Fitting a nanobody to an SCP2 domain

How does a binder cover a surface that is partly oily and partly polar? Hiding nonpolar side chains from water is favorable, but burying a polar group costs energy unless it finds a new partner. This site on an SCP2 domain-containing protein from Neoptera poses that problem: it is largely helical, with phenylalanine, methionine and isoleucine lying among glutamine, asparagine and lysine.

The target sequence is: MSLQSDAVFQKIIDGLKDNAAKAKAINGVFLYKITKDGKVAKEWTLDCKSAKAYEGPAQGVKVDTTLTVADEDMVDIALGKLNPQAAFMKGKLKIAGNIMLTQKLAPLLKTDAKL

The starting nanobody (VHH) is: DVQLVESGGGLVQPGGSLRLSCAASGRTSGIYAIGWFRQAPGKEREFIGAISRDGPSPYYALSEKGRFTISRDNSKNTLYLQMNSLRPEDTAVYYCAAKYFAAETGTVTPYWGQGTLVTVSS

Predicted complex (target, then binder):
Amino acid sequence: MSLQSDAVFQKIIDGLKDNAAKAKAINGVFLYKITKDGKVAKEWTLDCKSAKAYEGPAQGVKVDTTLTVADEDMVDIALGKLNPQAAFMKGKLKIAGNIMLTQKLAPLLKTDAKL
Amino acid sequence: DVQLVESGGGLVQPGGSLRLSCAASGRTSGIYAIGWFRQAPGKEREFIGAISRDGPSPYYALSEKGRFTISRDNSKNTLYLQMNSLRPEDTAVYYCAAKYFAAETGTVTPYWGQGTLVTVSS
Repeated sequence: MSLQSDAVFQKIIDGLKDNAAKAKAINGVFLYKITKDGKVAKEWTLDCKSAKAYEGPAQGVKVDTTLTVADEDMVDIALGKLNPQAAFMKGKLKIAGNIMLTQKLAPLLKTDAKL
Repeated sequence: DVQLVESGGGLVQPGGSLRLSCAASGRTSGIYAIGWFRQAPGKEREFIGAISRDGPSPYYALSEKGRFTISRDNSKNTLYLQMNSLRPEDTAVYYCAAKYFAAETGTVTPYWGQGTLVTVSS
């Protein structure tokens, strides 16, 4: 299934190659559940311990933090149209598990949305 | 269990100013983020801005820059919304809301106040 946010996660995958040490310093595993029409349509794993990201549930590692967000909202966050803290307050971004790790993730996820 | 009580609403003329207060009580140490929303008649609830425990600076909805200021008095467990240059379209019920984080379960629970009415009219 092709989603608008697929491009966002591909950029994250590509960026981890250039930022592996930064990702490993976070020392956490994140599971993104991307929803469409209120249902989970796709999952992505950001395994910062191994500096790898991939589609699907975590493979051989324990998830520290689960983030649930609609496809279009994930794109808006990546483009800077929606502040992730505002999305959290509005209930558009749901976080479960170790919420404190999400603050460390923000610098890693700052992509050049124009490219 | 957290209780949030808004106050300071009322009638104000266009161009005027008003300061809203949100008093938090109960297990306030678990509040991770606290902020302001509003709901005008016939409209969806709208985010104004918030403060998180991790960041001392408030953050605002993109559309509300410049006229509204959020501040907090930790000694009183009180959040403020300073509203300046008020316009008739600012008429709404203003709500205080908090996100409570239970570290032992990793869960987030929302809490809402009852709301305070602000009317901007000649």

Numbering runs sequentially along each chain, rather than by an antibody scheme. The structures are computed, so every effect on binding is a prediction, not a measurement. Each round compares a variant with the baseline, the best design so far.

A33, in the binder's CDR1, only grazes target M89. What does A33Y, which adds a large aromatic ring, do here?

Prediction: The variant is far inferior by the score, and alanine stays. The model cannot place this binder reliably, so crowding by the ring is a plausible but unconfirmed cause.

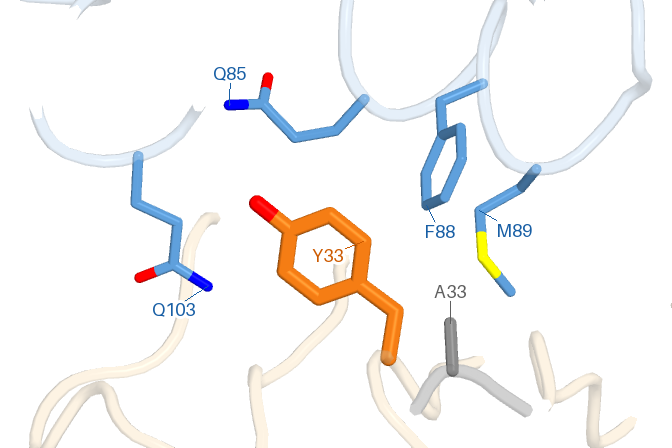
A33Y is shown with the old side chain in gray, the new one in orange, and target Q85, F88, M89 and Q103 in blue. In every panel, a dashed line is a polar contact in that particular model; the text follows the consensus of the predictions, so the two can differ.

The neighboring binder residue, Y32, rests against target F88, I99 and M100 and hydrogen-bonds to Q103. How does Y32D fare?

Prediction: Binding is predicted to weaken greatly, and no dependable pose emerges. Short, charged aspartate is probably a poor cover for this nonpolar patch. The baseline keeps tyrosine.

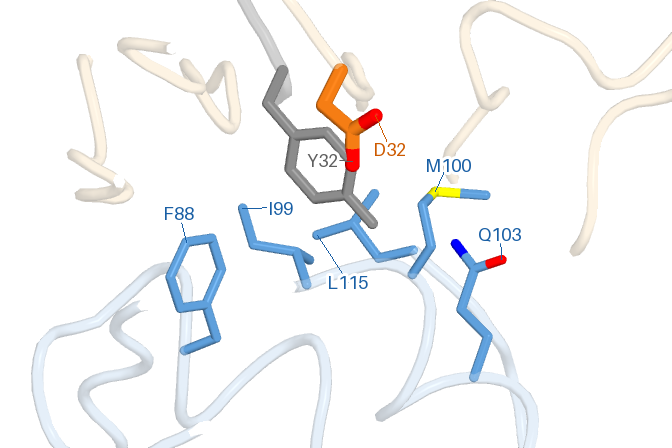
Y32D appears with target F88, I99, M100 and Q103.

In CDR2, A50 sits against target M89. What follows from A50W, which puts tryptophan at that contact?

Prediction: The edit is expected to hurt and is dropped. The binding geometry becomes uncertain, though a space that suits a methyl group may be too tight for an indole.

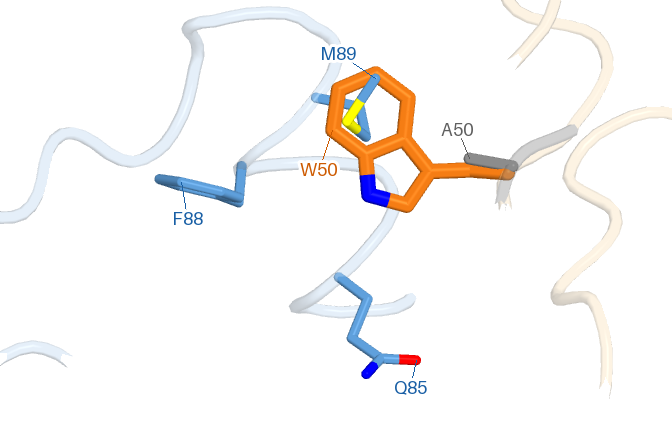
The A50W variant is laid onto the baseline's pose, beside target Q85, F88 and M89.

V108, in CDR3, touches target F88. What is the effect of V108L, a slightly longer hydrophobic side chain?

Prediction: By the model, this variant is much less likely to bind, and its placement is unresolved. Leucine branches farther from the backbone, so shape may matter as much as oiliness. Valine remains.

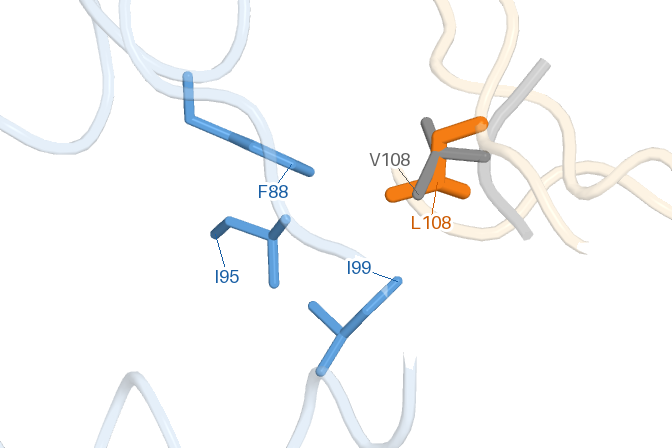
V108L is drawn with target F88, I95 and I99.

K99, also in CDR3, lies along target F88 and M89 and hydrogen-bonds to the backbone of F88. What happens with K99T?

Prediction: The edit is expected to hurt badly, so lysine stays. There is no trustworthy structure to inspect, but threonine is presumably too short to reach the same backbone oxygen.

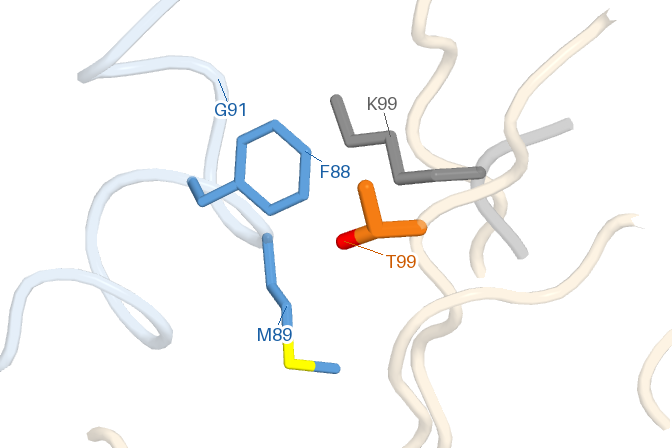
A close-up shows K99T with target F88, M89 and G91.

G55, in CDR2, has no consistent contact with the target. What does G55I do by adding a branched side chain?

Prediction: The modelled interface improves greatly, and G55I enters the baseline. I55 reaches target Q85 and Q103. Glutamine has a polar tip but a hydrocarbon stem, which may give isoleucine a useful surface to cover.

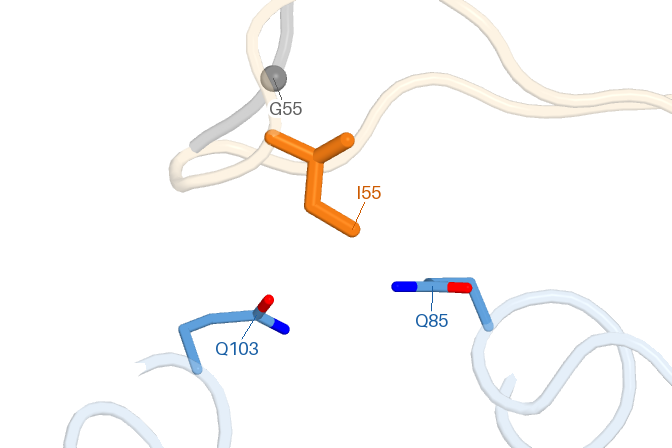
G55I is shown alongside target Q85 and Q103.

Nearby in CDR2, S52 also lacks a steady partner on the target. How does S52F compare with the new baseline?

Prediction: It is superior by the score and is carried forward. F52 meets target Q85, F88 and M89, probably burying more nonpolar surface. Other contacts adjust: binder Y59 now lies against target N83 and A86, binder I55 and Y59 both leave Q85, and binder L62 leaves target K81.

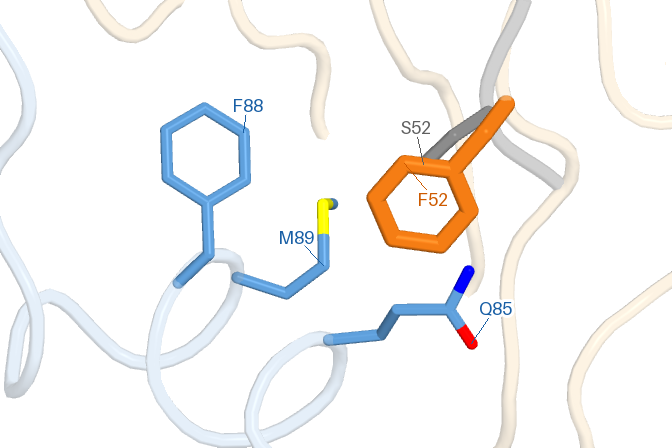
S52F appears with target Q85, F88 and M89.

Binder K99 still touches target F88 and M89 and bonds to the F88 backbone. What comes of making it aromatic with K99F?

Prediction: The modelled interface deteriorates sharply, and the edit is discarded. F99 touches both target residues but cannot make the hydrogen bond, which suggests that nonpolar contact alone is insufficient here.

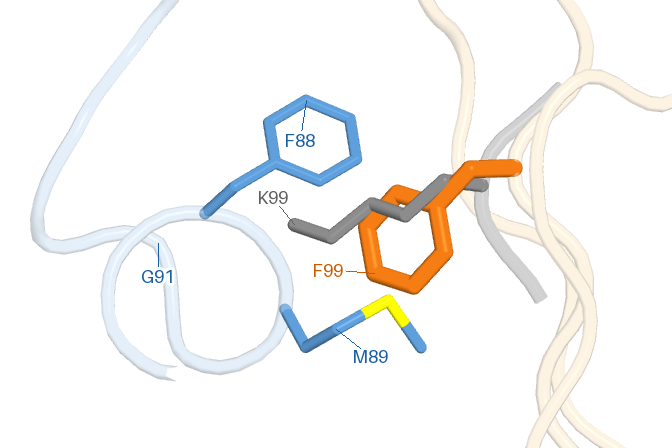
K99F is drawn with target F88, M89 and G91.

What about K99L, which offers an aliphatic side chain to the same target pair, F88 and M89?

Prediction: This variant is far inferior by the score, with no reliable placement, so K99 stays. Leucine resembles lysine's hydrocarbon stem but lacks its reach and amino group, the likely missing features.

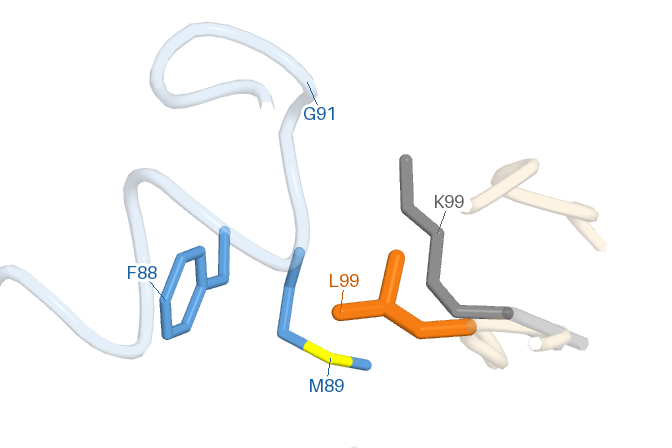
This view shows K99L with target F88, M89 and G91.

D54, in CDR2, now only brushes target M100 and Q103. What happens when D54G removes its side chain?

Prediction: The edit is predicted to strengthen binding and joins G55I and S52F in the baseline. G54 makes only faint contact with target Q103, so contacts do not explain the gain. Glycine may let the loop bend more comfortably.

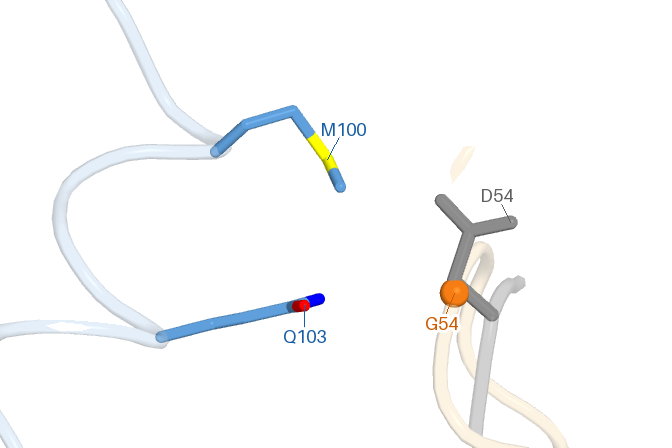
D54G is shown with target M100 and Q103.

Binder Y32 continues to cover target F88, I99 and M100 while bonding to Q103. How does Y32T, with its hydroxyl on a smaller frame, perform?

Prediction: Binding is expected to be much weaker, and tyrosine is retained. T32 just skims target F88, and binder A33 loses its contact with M89. Together with the aspartate result, this points to a need for tyrosine's broad ring and reach.

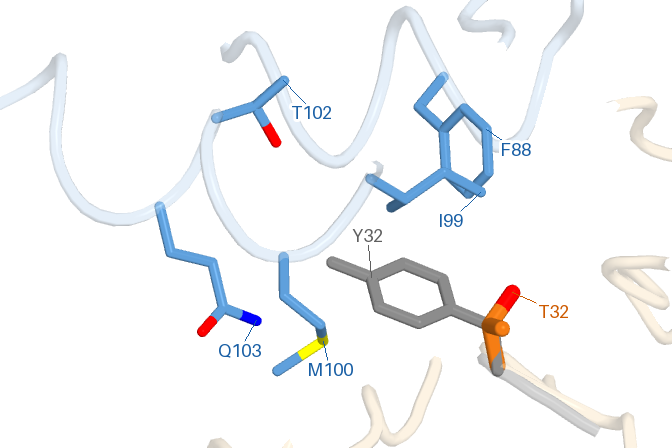
Y32T appears with target F88, I99, M100, T102 and Q103.

Y59, in CDR2, lies against target N83 and A86. What does Y59L change?

Prediction: The two designs are about level by the score, and the baseline stands. L59 keeps both contacts and adds target Q85, while binder F37 gains target K90. The aromatic ring appears dispensable here.

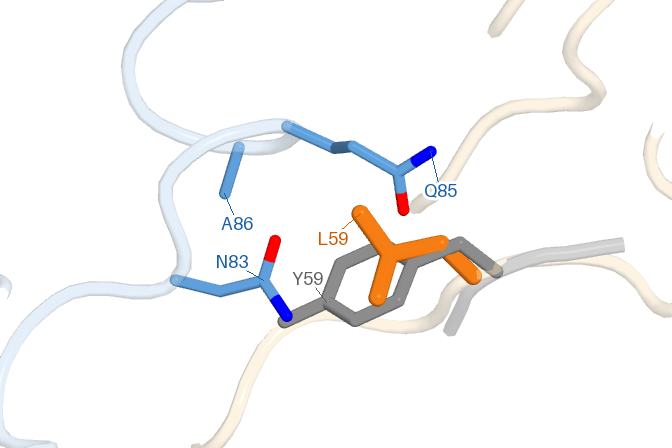
A close-up shows Y59L with target N83, Q85 and A86.

Binder I55 now leans on target Q103 alone. With its CDR2 neighbors changed, what does the reversal I55G do?

Prediction: The modelled interface deteriorates, so isoleucine stays. G55 has no lasting target contact, suggesting that the side chain still contributes. Adjacent glycines at 54 and 55 might also leave the loop too flexible.

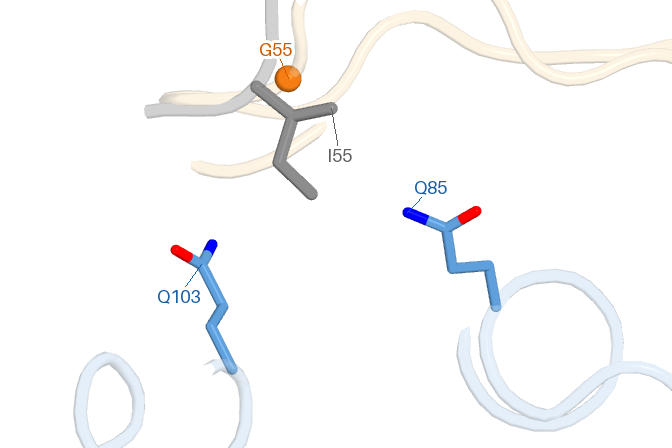
I55G is drawn with target Q85 and Q103.

What if I55L instead presents an isomer of isoleucine to target Q103?

Prediction: Predicted binding is essentially unchanged, and I55 is kept. L55 touches the same glutamine, so this position seems to value hydrophobic bulk more than a particular branching pattern.

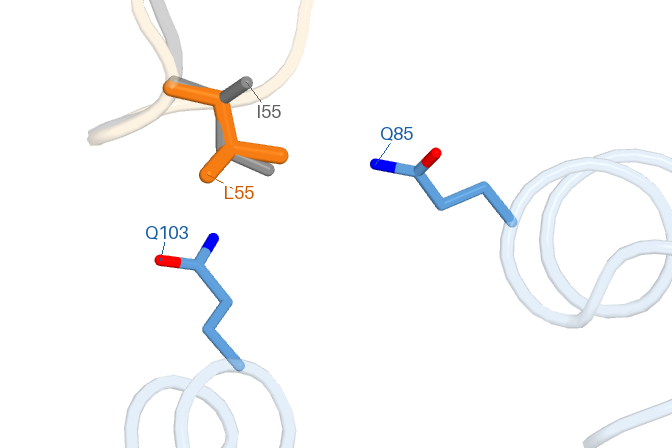
I55L appears alongside target Q85 and Q103.

Back at binder Y59, beside target N83 and A86, what results from the smaller side chain of Y59V?

Prediction: The variant is about as likely to bind, by the model, and Y59 remains. V59 touches target Q85 instead. Binder F37 and L62 gain target K90 and K81 respectively, and the backbone of binder Y60 hydrogen-bonds to target N83. These adjustments may offset the missing ring.

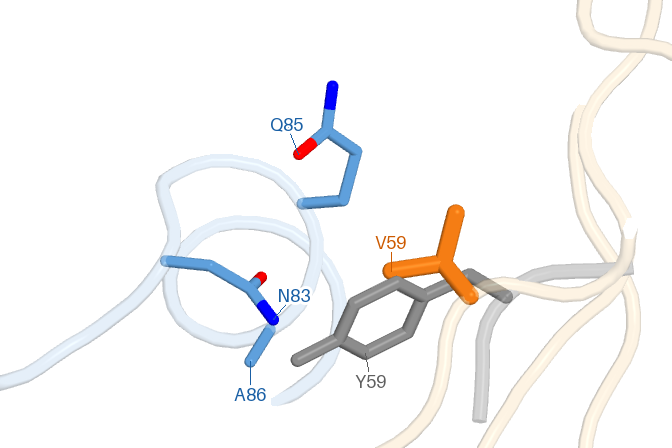
This view shows Y59V with target N83, Q85 and A86.

Binder G54 is only in glancing contact with target Q103. What does G54S do by supplying a hydroxyl?

Prediction: It is predicted to weaken binding, so glycine stays. S54 does hydrogen-bond to Q103, but the backbone of binder R53 loses its own bond to that glutamine, and binder A33 parts from target M89. A new hydrogen bond can apparently come at the cost of a better loop arrangement.

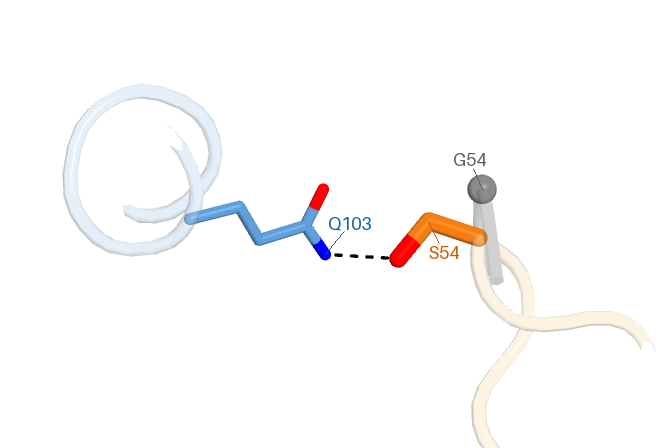
G54S is shown beside target Q103.

How does K99V fare, placing a compact branched residue where lysine meets target F88 and M89 and bonds to the F88 backbone?

Prediction: The variant is inferior by the score and is set aside. V99 touches both residues without the hydrogen bond, and the binder shifts. In its framework, F37 gains target A86 and K90, and F47 trades K90 for Q85. Binder Y32 loses target M100 and its bond to Q103. Lysine's backbone bond may therefore help set the binder's position.

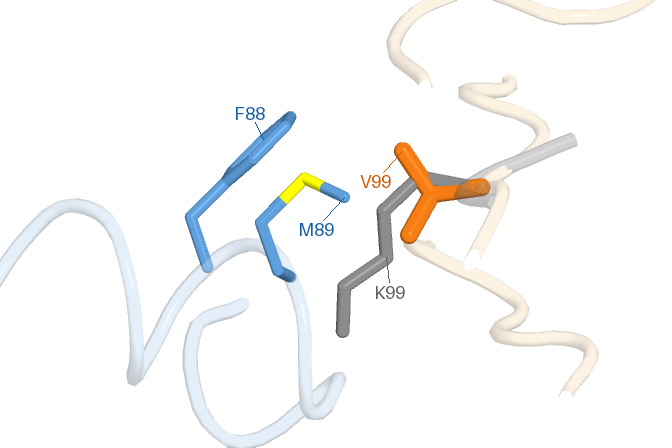
K99V appears with target F88 and M89, with the baseline binder laid onto the variant's pose.

F101, in CDR3, contacts target G97 and I99. What is the effect of F101T, which exchanges the ring for a small polar group?

Prediction: The edit is expected neither to help nor to hurt appreciably, and F101 is kept. T101 still touches target I99, and binder R53 gains target M100. Either the ring contributes little or the new contact compensates.

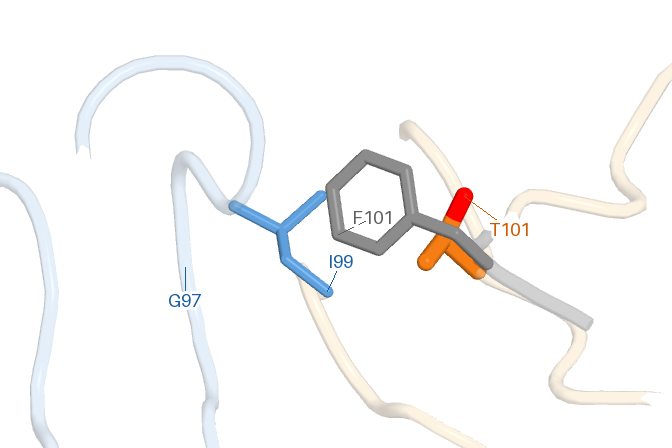
F101T is drawn with target G97 and I99.

Binder F52 spans target Q85, F88 and M89. What happens with F52L, which is hydrophobic but not aromatic?

Prediction: By the model, the variant is less likely to bind, and phenylalanine stays. L52 reaches only Q85, while binder Y59 exchanges target A86 for Q85. Like the original serine, leucine seems unable to extend to F88 and M89.

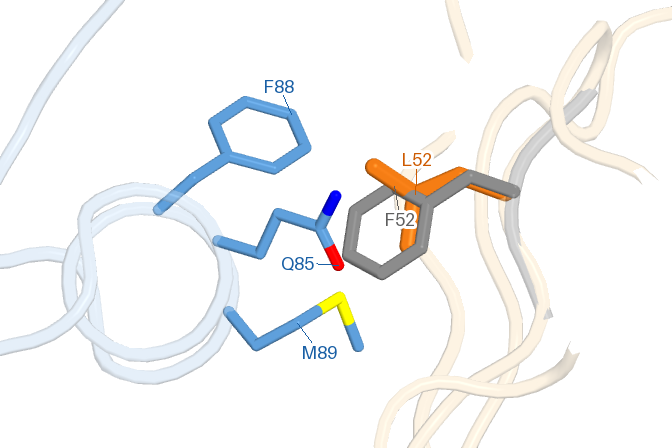
A close-up shows F52L with target Q85, F88 and M89.

The best design overall carries S52F/D54G/G55I. It is far superior to the start by the score, and its interface is modelled with confidence.

Its sequence is: DVQLVESGGGLVQPGGSLRLSCAASGRTSGIYAIGWFRQAPGKEREFIGAIFRGIPSPYYALSEKGRFTISRDNSKNTLYLQMNSLRPEDTAVYYCAAKYFAAETGTVTPYWGQGTLVTVSS

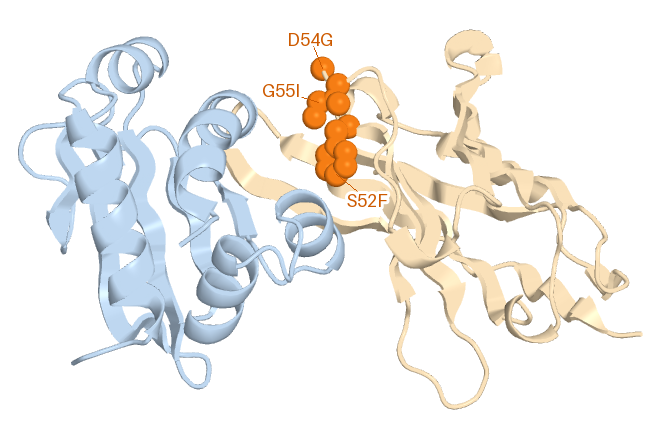
The whole final complex is shown with the target in pale blue, the binder in pale orange, and the side chains that differ from the start as orange spheres.

The predictions favor a binder that surrounds target F88 and M89 with well-fitted nonpolar groups while satisfying nearby polar atoms. On the binder, that means tyrosine at 32 to cover the oily patch and bond to target Q103, phenylalanine at 52 for reach, and lysine at 99 to bond to the target backbone. Position 55 favors isoleucine or leucine against target Q103, and position 54 favors glycine. Framework F37 and F47 also touch target M89, and binder G106 pairs backbone to backbone with target G97, though no edit tests these positions.

Binder positions 59 and 101 tolerate the smaller residues tried. The predictions argue against large aromatics in place of A33 or A50, leucine in place of V108, shrinking Y32 or F52, and giving up K99's hydrogen bond for nonpolar contact alone.